Q: What surface does this 72-residue minibinder cover on its target, a MarR family transcriptional regulator from Bacillota?

A: A mostly helical one, where aromatic side chains and leucines lie among threonines and charged residues. All three binder helices touch it. The structures and outcomes here all come from computation, and none is measured in an experiment.

Q: The target sequence is: MAEKQLEVLLRQFKELTRVYRDAVSHSGVSENVFWIWYSLILFDDEYSQQDLSNTWSLAKQTVNNIITQMVHNHYVILELVPDSRNRKIIRLTDRGRQYGASIVKPIFEAEKRVLQRIDPGELVACTTALTKFTSILKEEIDEG

The starting binder is: SEKLNKFKKKLFRIMRDSGGDPFDFFQKANKALQDFIEEVKDDDDDDDEDLREASLLNLVFFIIFLFQFFSK

In silico complex, binder last:
């Protein structure tokens, strides 16, 4: 019984990633480019290329290529951090914010519509259960 | 809202500091969600929409990190 429930859970995770992958494929940009835009628009915070590389588990060269293209298109600028050696912060221009928002907005709006159709308590219970599952699974793998 | 924006920024810091480990990220992100839930409960403004968005953000980031984990 428990092994069958785990199989169902893993299939649902794969299905969810497939749904997102399909949606992102209609965005007009590559998957890596999409998720970089997603984070820049969503979090509107001071990021470095290293932060993005760590966040998305992307090679530093991959992030650099993407950010360099965004600089070329006038979507972002790079600013040197005064207190950090060799760290440059990625800042959205107004042009970049407008373009990036257009890229990620369809998925943001779909997520908002999902929120209106799910009971808040059910959603909280889901994230809590996934957290417990993840924590216990990690512990059991580390012991075995 | 201001509380939601603060929560979003905390999620980013957790994601940045987790080094791409989806299990570490999600565990810390859920702790931040529980703290946000308690903060919202103490506020009389009733931020059910903010709670729903925060919970969805946690789930979305968990799925995105699982995507990186399962797709590689």
């Amino acid at each position: 019984m428990a092994e069958k429930q785990l199989e169902v859970l893993l299939r649902q995770f794969k299905e969810l990633t497939r749904v997102y992958r399909d949606a992102v494929s209609h965005s007009g940009v590559s998957e890596n480019v999409f998720w970089i835009w997603y984070s820049l628009i969503l979090f509107d915070d001071e990021y470095s290329q290293q932060d993005l590389s760590n966040t998305w588990s992307l090679a530093k060269q991959t992030v650099n290529n993407i950010i360099t293209q965004m600089v070329h298109n006038h979507y972002v600028i790079l600013e040197l951090v005064p207190d950090s050696r060799n760290r440059k912060i990625i800042r959205l221009t107004d042009r970049g914010r407008q373009y990036g928002a257009s890229i990620v907005k369809p998925i943001f709006e779909a997520e908002k519509r999902v929120l209106q159709r799910i009971d808040p308590g059910e959603l909280v219970a889901c994230t809590t259960a996934l957290t417990k599952f993840t924590s216990i699974l990690k512990e059991e793998i580390d012991e075995g | 809202s201001e509380k939601l924006n603060k929560f979003k920024k905390k999620l980013f810091r957790i994601m940045r500091d987790s080094g791409g480990d989806p299990f570490d990220f999600f565990q810390k992100a859920n702790k931040a969600l529980q703290d946000f839930i308690e903060e919202v409960k103490d506020d009389d403004d009733d931020d059910d929409e903010d709670l729903r968005e925060a919970s969805l953000l946690n789930l979305v980031f968990f799925i995105i990190f699982l995507f990186q984990f399962f797709s590689k």

What happens with the binder edits N30L and I64V?

A: Asn30, in helix 2, hydrogen-bonds to target Thr131, and Ile64, in helix 3, rests on target Trp35 and Trp56. The candidate scores level with the start, so neither edit is kept. Leu30 lies against target Thr128 and Thr131, and Val64 reaches both tryptophans. Packing may make up for the lost bond.

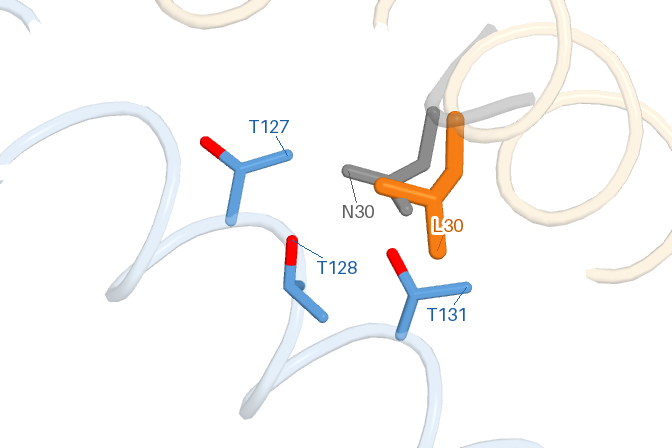
N30L beside target Thr127, Thr128 and Thr131, with the old side chain gray, the new one orange and target residues blue. Dashes in these pictures mark polar contacts in a single prediction; the discussion ignores those that don't recur across predictions.

Q: What about L66F, in helix 3?

A: Leu66 touches target Phe13. The modelled interface is about as good as before, and the start remains the running best. Phe66 meets the same partner, so a ring seems to add little here.

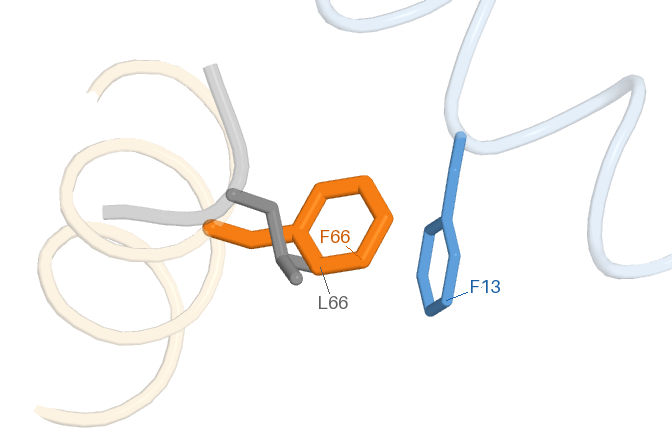
L66F beside target Phe13.

Q: And N30E with F67L?

A: Asn30 bonds to target Thr131, while Phe67, in helix 3, lies against target Thr17 and Arg21. Predicted binding is essentially unchanged, and the edits are dropped. Glu30 bonds to target Thr128, and Leu67 touches target Thr17 and Trp35, apparently an even exchange.

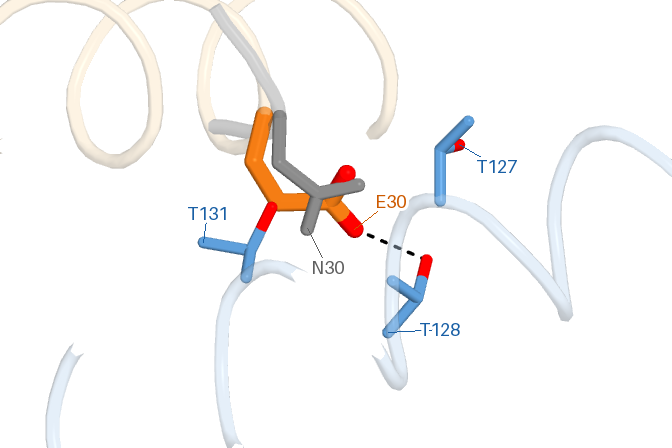
N30E beside target Thr127, Thr128 and Thr131.

Q: How do M15E and F65P fare?

A: Met15, in helix 1, contacts target Phe43 and Thr55, and Phe65, in helix 3, shares that threonine. The candidate scores below the running best. It cannot be placed reliably on the target, so its contacts are unknown. Proline may disrupt the helix, or glutamate may suit the partly nonpolar site poorly.

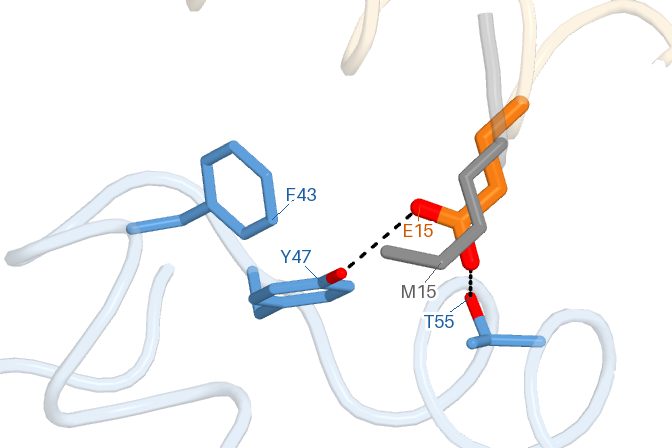
M15E with target Phe43, Tyr47 and Thr55.

Q: What comes of L59F and I64F, both in helix 3?

A: Leu59 only grazes target Leu123 and Leu130, and Ile64 sits on target Trp35 and Trp56. The modelled interface improves, making this the running best. Phe59 reaches target Leu16, Leu123 and Thr127, while Phe64 keeps both tryptophans. The larger side chains probably fill spare room, though their contributions cannot be separated.

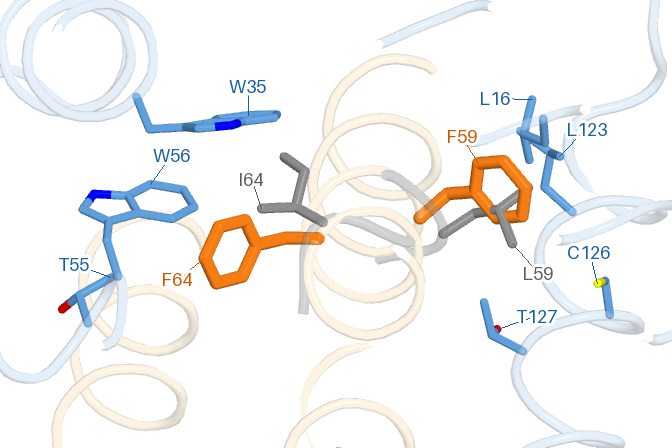
L59F and I64F among target Leu16, Trp35, Trp56, Leu123 and Thr127.

Q: What about L33M with F70M?

A: Leu33, in helix 2, touches target Val124, and Phe70, late in helix 3, touches target Phe13 and Lys14. The candidate roughly ties with the running best and is set aside. Met33 keeps its partner, while Met70 only brushes the target. New contacts elsewhere, including a bond from binder Asn58 to target Thr127, may compensate.

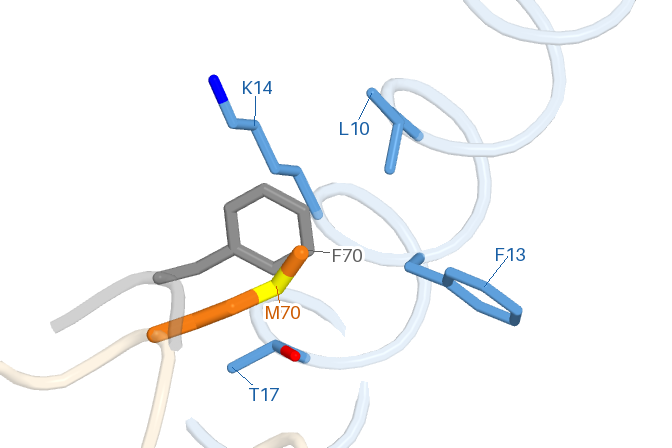
F70M near target Leu10, Phe13 and Lys14.

Q: And M15Y, R16K and R52L together?

A: In helix 1, Met15 touches target Thr55, and Arg16 forms a salt bridge with target Asp51. Arg52, in helix 3, lies along target Leu115 and Pro120. The modelled interaction gets far weaker. Tyr15 gains hydrogen bonding to target Thr55, and Leu52 meets target Leu115 and Gln116, but Lys16 loses the bridge while staying near the positive target Arg87. That uncompensated repulsion may contribute, although any of the three edits could be responsible.

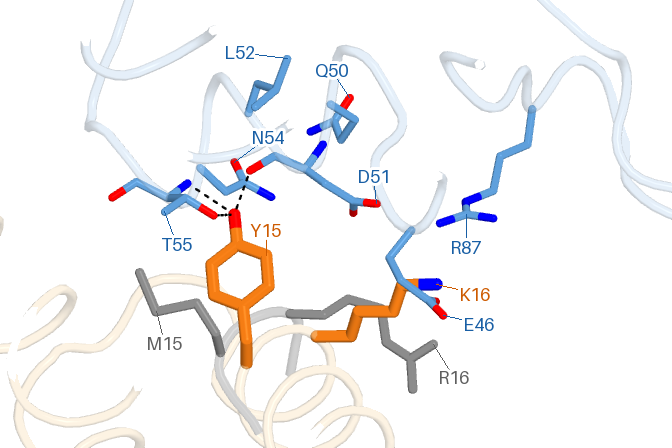
M15Y and R16K near target Asp51, Asn54, Thr55 and Arg87, with the old binder laid onto the new pose.

Q: What do F67R and K72E do?

A: Phe67 now spans target Thr17, Tyr20, Arg21 and Trp35, while the terminal Lys72 has no lasting partner. Predicted binding hardly moves, and the running best stands. Arg67 retains only target Thr17, and Glu72 skims target Arg21. The contacts do not explain why losing the ring costs so little.

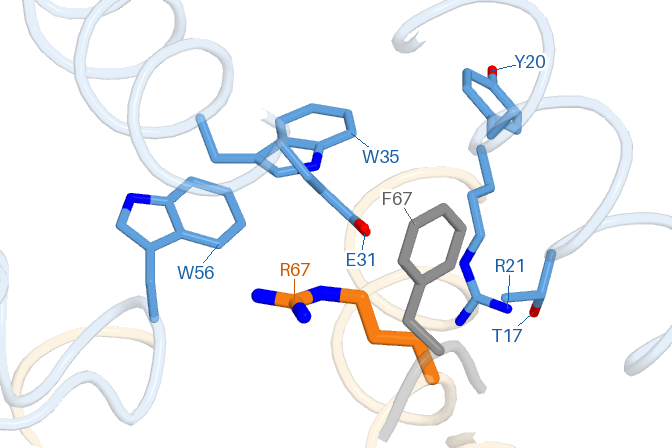
F67R among target Thr17, Tyr20, Arg21 and Trp35.

Q: How about S55I alone?

A: Ser55, in helix 3, scarcely reaches target Pro120 and Val124. The edit is predicted to improve binding and is carried forward. Ile55 settles against target Pro120, Leu123 and Val124. Its branched hydrocarbon probably covers a nonpolar patch that the small, polar serine leaves open.

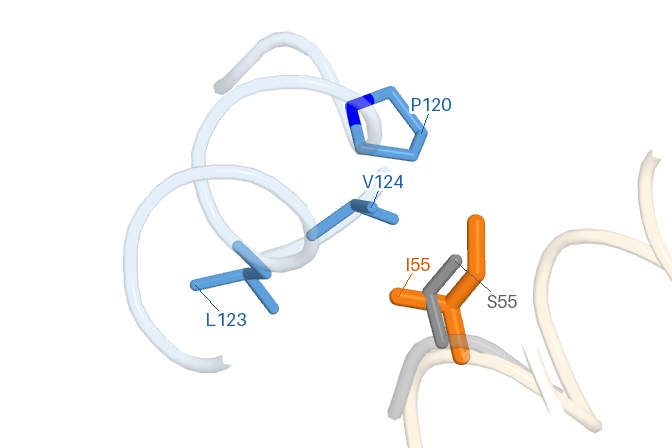
S55I beside target Pro120, Leu123 and Val124.

Q: And Q34S with F61Y?

A: Gln34, in helix 2, lightly touches target Val124 and Thr128, and Phe61, in helix 3, rests on target Phe43 and Trp56. The modelled interface deteriorates. Ser34 has no stable contact, Tyr61 keeps both partners, and binder Phe12 loses target Phe43. The added hydroxyl may disturb this aromatic cluster, but its effect is not isolated.

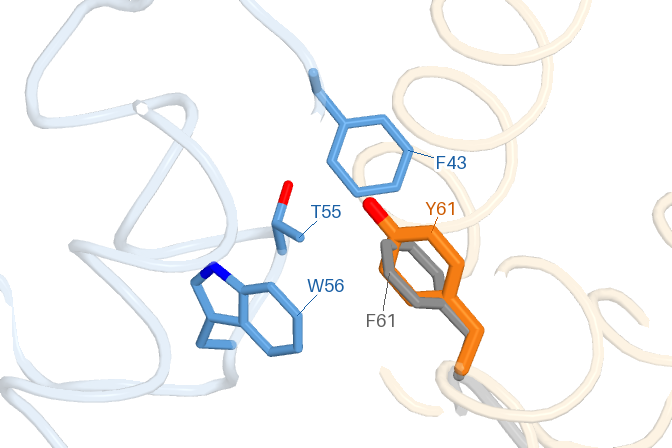
F61Y beside target Phe43, Thr55 and Trp56.

Q: What happens with S18A, N30L and F62K?

A: Ser18, in helix 1, has no regular partner. Asn30 now bonds to target Thr128 and touches Thr131, and Phe62, in helix 3, covers target Thr127 and Leu130. This combination is predicted to impair binding. Ala18 stays free, Leu30 packs without bonding, and Lys62 loses the leucine. Since N30L is tolerated in an earlier candidate, a charge in place of the ring is the likelier cause.

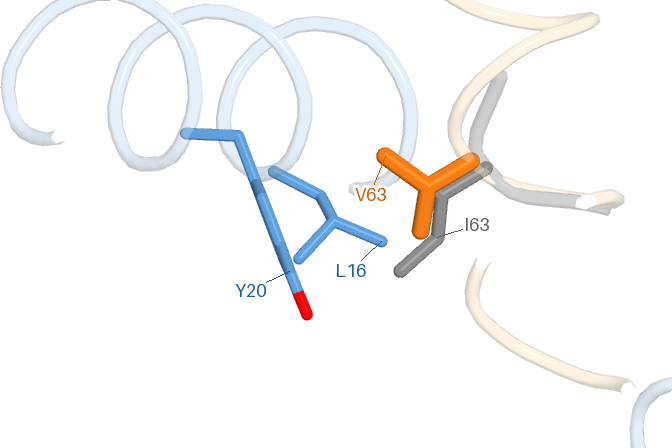
I63V beside target Leu16 and Tyr20.

Q: What about Q27K with I63V, the candidate that comes just before that triple edit?

A: Gln27, in helix 2, grazes target Thr131 and Ser135, and Ile63, in helix 3, contacts target Leu16 and Tyr20. It scores about level with the same running best, so neither candidate is carried forward. Lys27 remains peripheral and Val63 keeps both partners, suggesting that a slightly smaller side chain suffices.

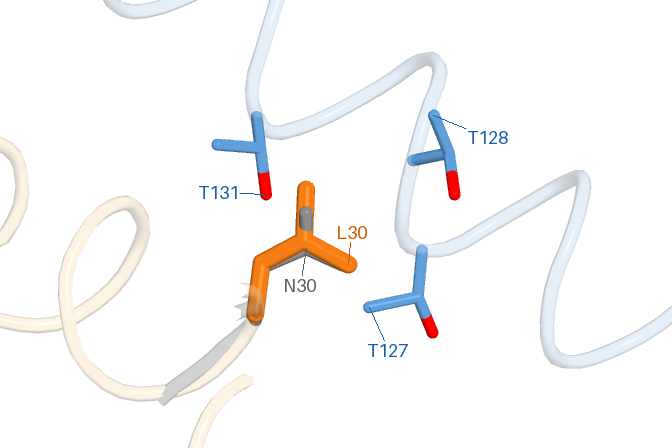
N30L, from the triple edit, beside target Thr127, Thr128 and Thr131.

Q: What does F12R do alone?

A: Phe12, in helix 1, nestles against target Phe43, Tyr47 and Thr55. The modelled interaction gets weaker. Arg12 keeps target Tyr47 and bonds to the backbone of target Glu46, but leaves the other two partners. Binder Arg16 also loses its bridge to target Asp51. In this arrangement, the new bond apparently fails to repay those losses.

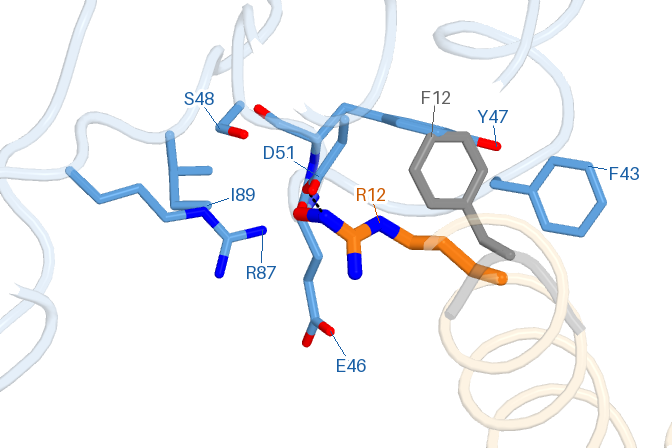
F12R near target Phe43, Glu46, Tyr47 and Asp51.

Q: And F12L, F26E and F64M?

A: Phe12 has the partners just described. Phe26, in helix 2, covers target Leu130, Thr131 and Thr134, and Phe64 touches target Trp35 and Trp56. The candidate scores below the running best. Leu12 and Met64 keep their aromatic partners, whereas Glu26 holds only target Thr131, with a hydrogen bond. Lost packing at binder position 26 is a plausible cause, though three rings disappear at once.

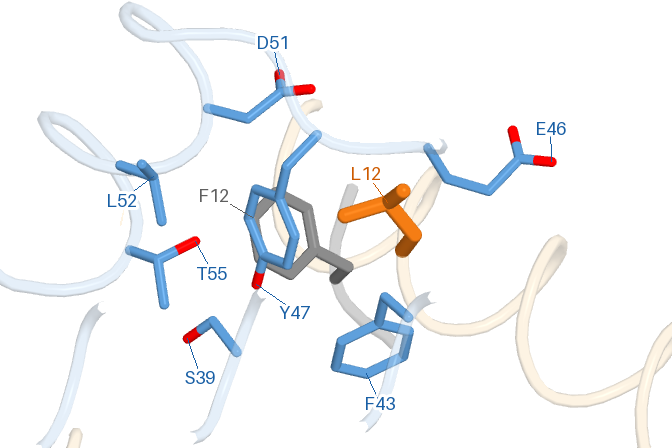
F12L near target Phe43, Glu46, Tyr47 and Thr55.

Q: How do L56Q and F64Y fare?

A: Leu56, in helix 3, lies against target Phe108, Glu111 and Leu115, and Phe64 against the two target tryptophans. The modelled interaction gets stronger, and both edits join the running best. With the packing preserved, Gln56 bonds to target Glu111 and the backbone of target Phe108, and Tyr64 to the backbone of target Trp56. Adding hydrogen bonds without giving up packing probably explains the pair's gain.

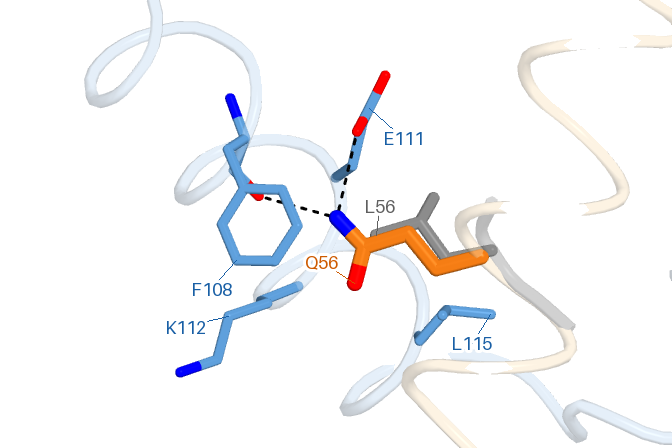
L56Q beside target Phe108, Glu111 and Leu115.

Q: What about F12R combined with N30Q and V60L?

A: Phe12 touches target Ser39, Phe43, Tyr47 and Thr55, and Asn30 bonds to target Thr128. Val60, in helix 3, contacts target Trp35 and Tyr38. The candidate scores above the running best and replaces it. Arg12 now lies against target Phe43, bonds to its backbone and forms a salt bridge with target Asp45. Gln30 bonds to target Thr127 and Thr128, and Leu60 meets target Glu111 and Leu115. F12R alone is unfavorable in the earlier design, so either the new surroundings suit arginine or the other edits outweigh its cost.

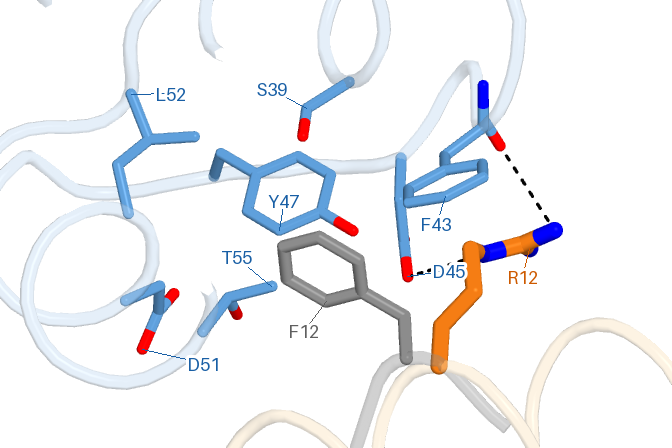
F12R near target Phe43, Asp45 and Tyr47.

Q: And F23A with Q56V?

A: Phe23, in helix 2, spreads over target Thr134, Ser135 and Lys138. Gln56 by now just touches target Leu115, without its earlier bonds. The modelled interface deteriorates. Val56 keeps that leucine, but Ala23 hardly reaches the target, which points to the missing ring as the likelier cause.

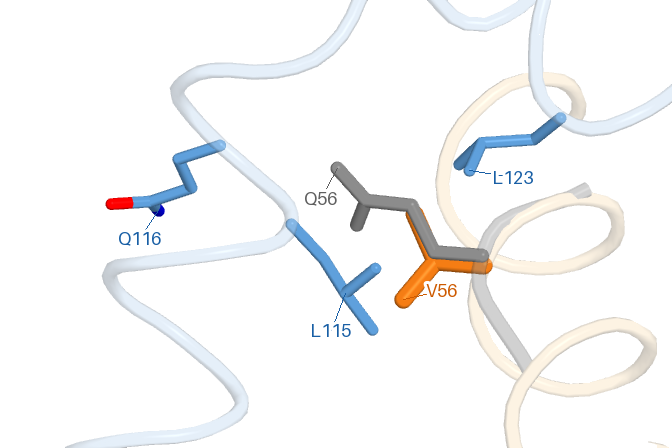
Q56V near target Leu115, Gln116 and Leu123.

Q: What comes of R52L, I55M and Y64V?

A: Arg52 touches target Pro120, and Ile55 covers target Pro120, Leu123 and Val124. Tyr64 now sits among target Trp35, Phe43 and Trp56 and bonds to target Tyr38 and Glu111. The edits are predicted to impair binding severely. The binder shifts, Leu52 and Met55 both meet target Leu115, and Val64 touches only target Thr55 and Trp56. Losing the tyrosine's network may matter, although valine is tolerated in place of the original isoleucine. R52L is also suspect, as it appears in another large setback.

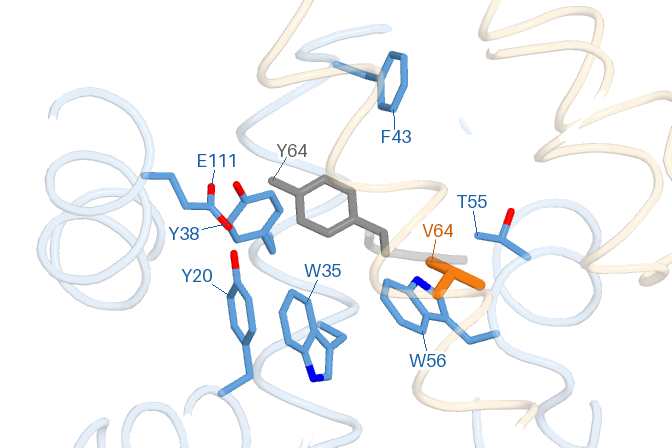
Y64V among target Trp35, Tyr38, Phe43, Trp56 and Glu111.

Q: What does F26Y do?

A: Phe26 rests on target Leu130, Thr131 and Thr134. The candidate scores far below the running best. Tyr26 bonds to the backbone of target Thr127 but leaves target Thr134, and the binder shifts, separating its Phe59 from target Leu115. The site seems unable to take an extra hydroxyl without disturbing the wider fit.

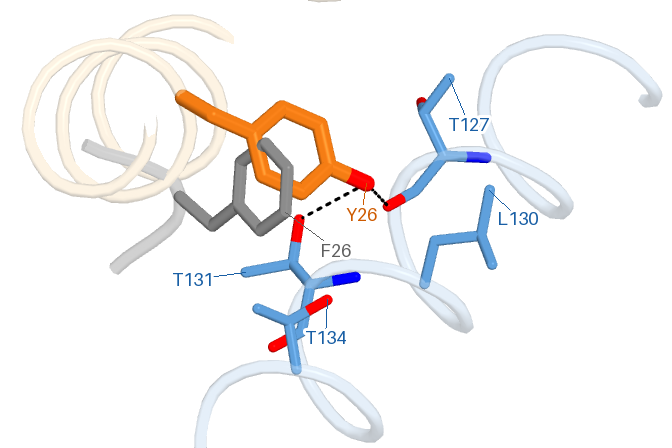
F26Y beside target Thr127, Leu130, Thr131 and Thr134.

Q: Which design is best overall?

A: The one carrying F12R, N30Q, S55I, L56Q, L59F, V60L and I64Y. It scores far above the start, and its interface is predicted with confidence.

Its sequence is: SEKLNKFKKKLRRIMRDSGGDPFDFFQKAQKALQDFIEEVKDDDDDDDEDLREAIQLNFLFFIYFLFQFFSK

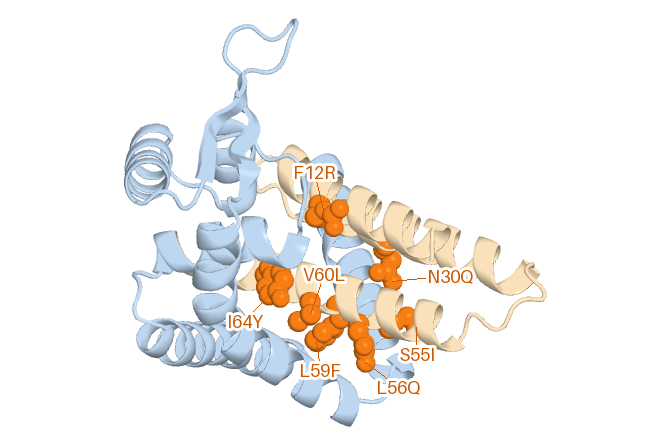
The final complex, with the target pale blue, the binder pale orange and side chains that differ from the start as orange spheres.

Q: What does this target want from a binder?

A: The predictions favor a largely nonpolar face on binder helix 3. The clearest gain is isoleucine at position 55, against target Pro120, Leu123 and Val124. Binder Phe59, Leu60 and Tyr64 arrive with other edits, so their individual worth is less certain, but they suggest filling space with larger side chains and placing a ring that can hydrogen-bond among the target's aromatics.

On helix 2, the predictions favor phenylalanine at 26 and probably at 23, with Gln30 bonding to the target's threonines. On helix 1, they favor Met15 and Arg16, the latter paired with target Asp51, while Arg12 appears useful only in a setting where it reaches target Phe43 and Asp45. Binder positions 63, 66, 67 and 70 tolerate the replacements tried. The things to avoid are tyrosine at 26 and, more tentatively, tyrosine at 61, charges at 15, 26 or 62, leucine at 52 and proline within helix 3.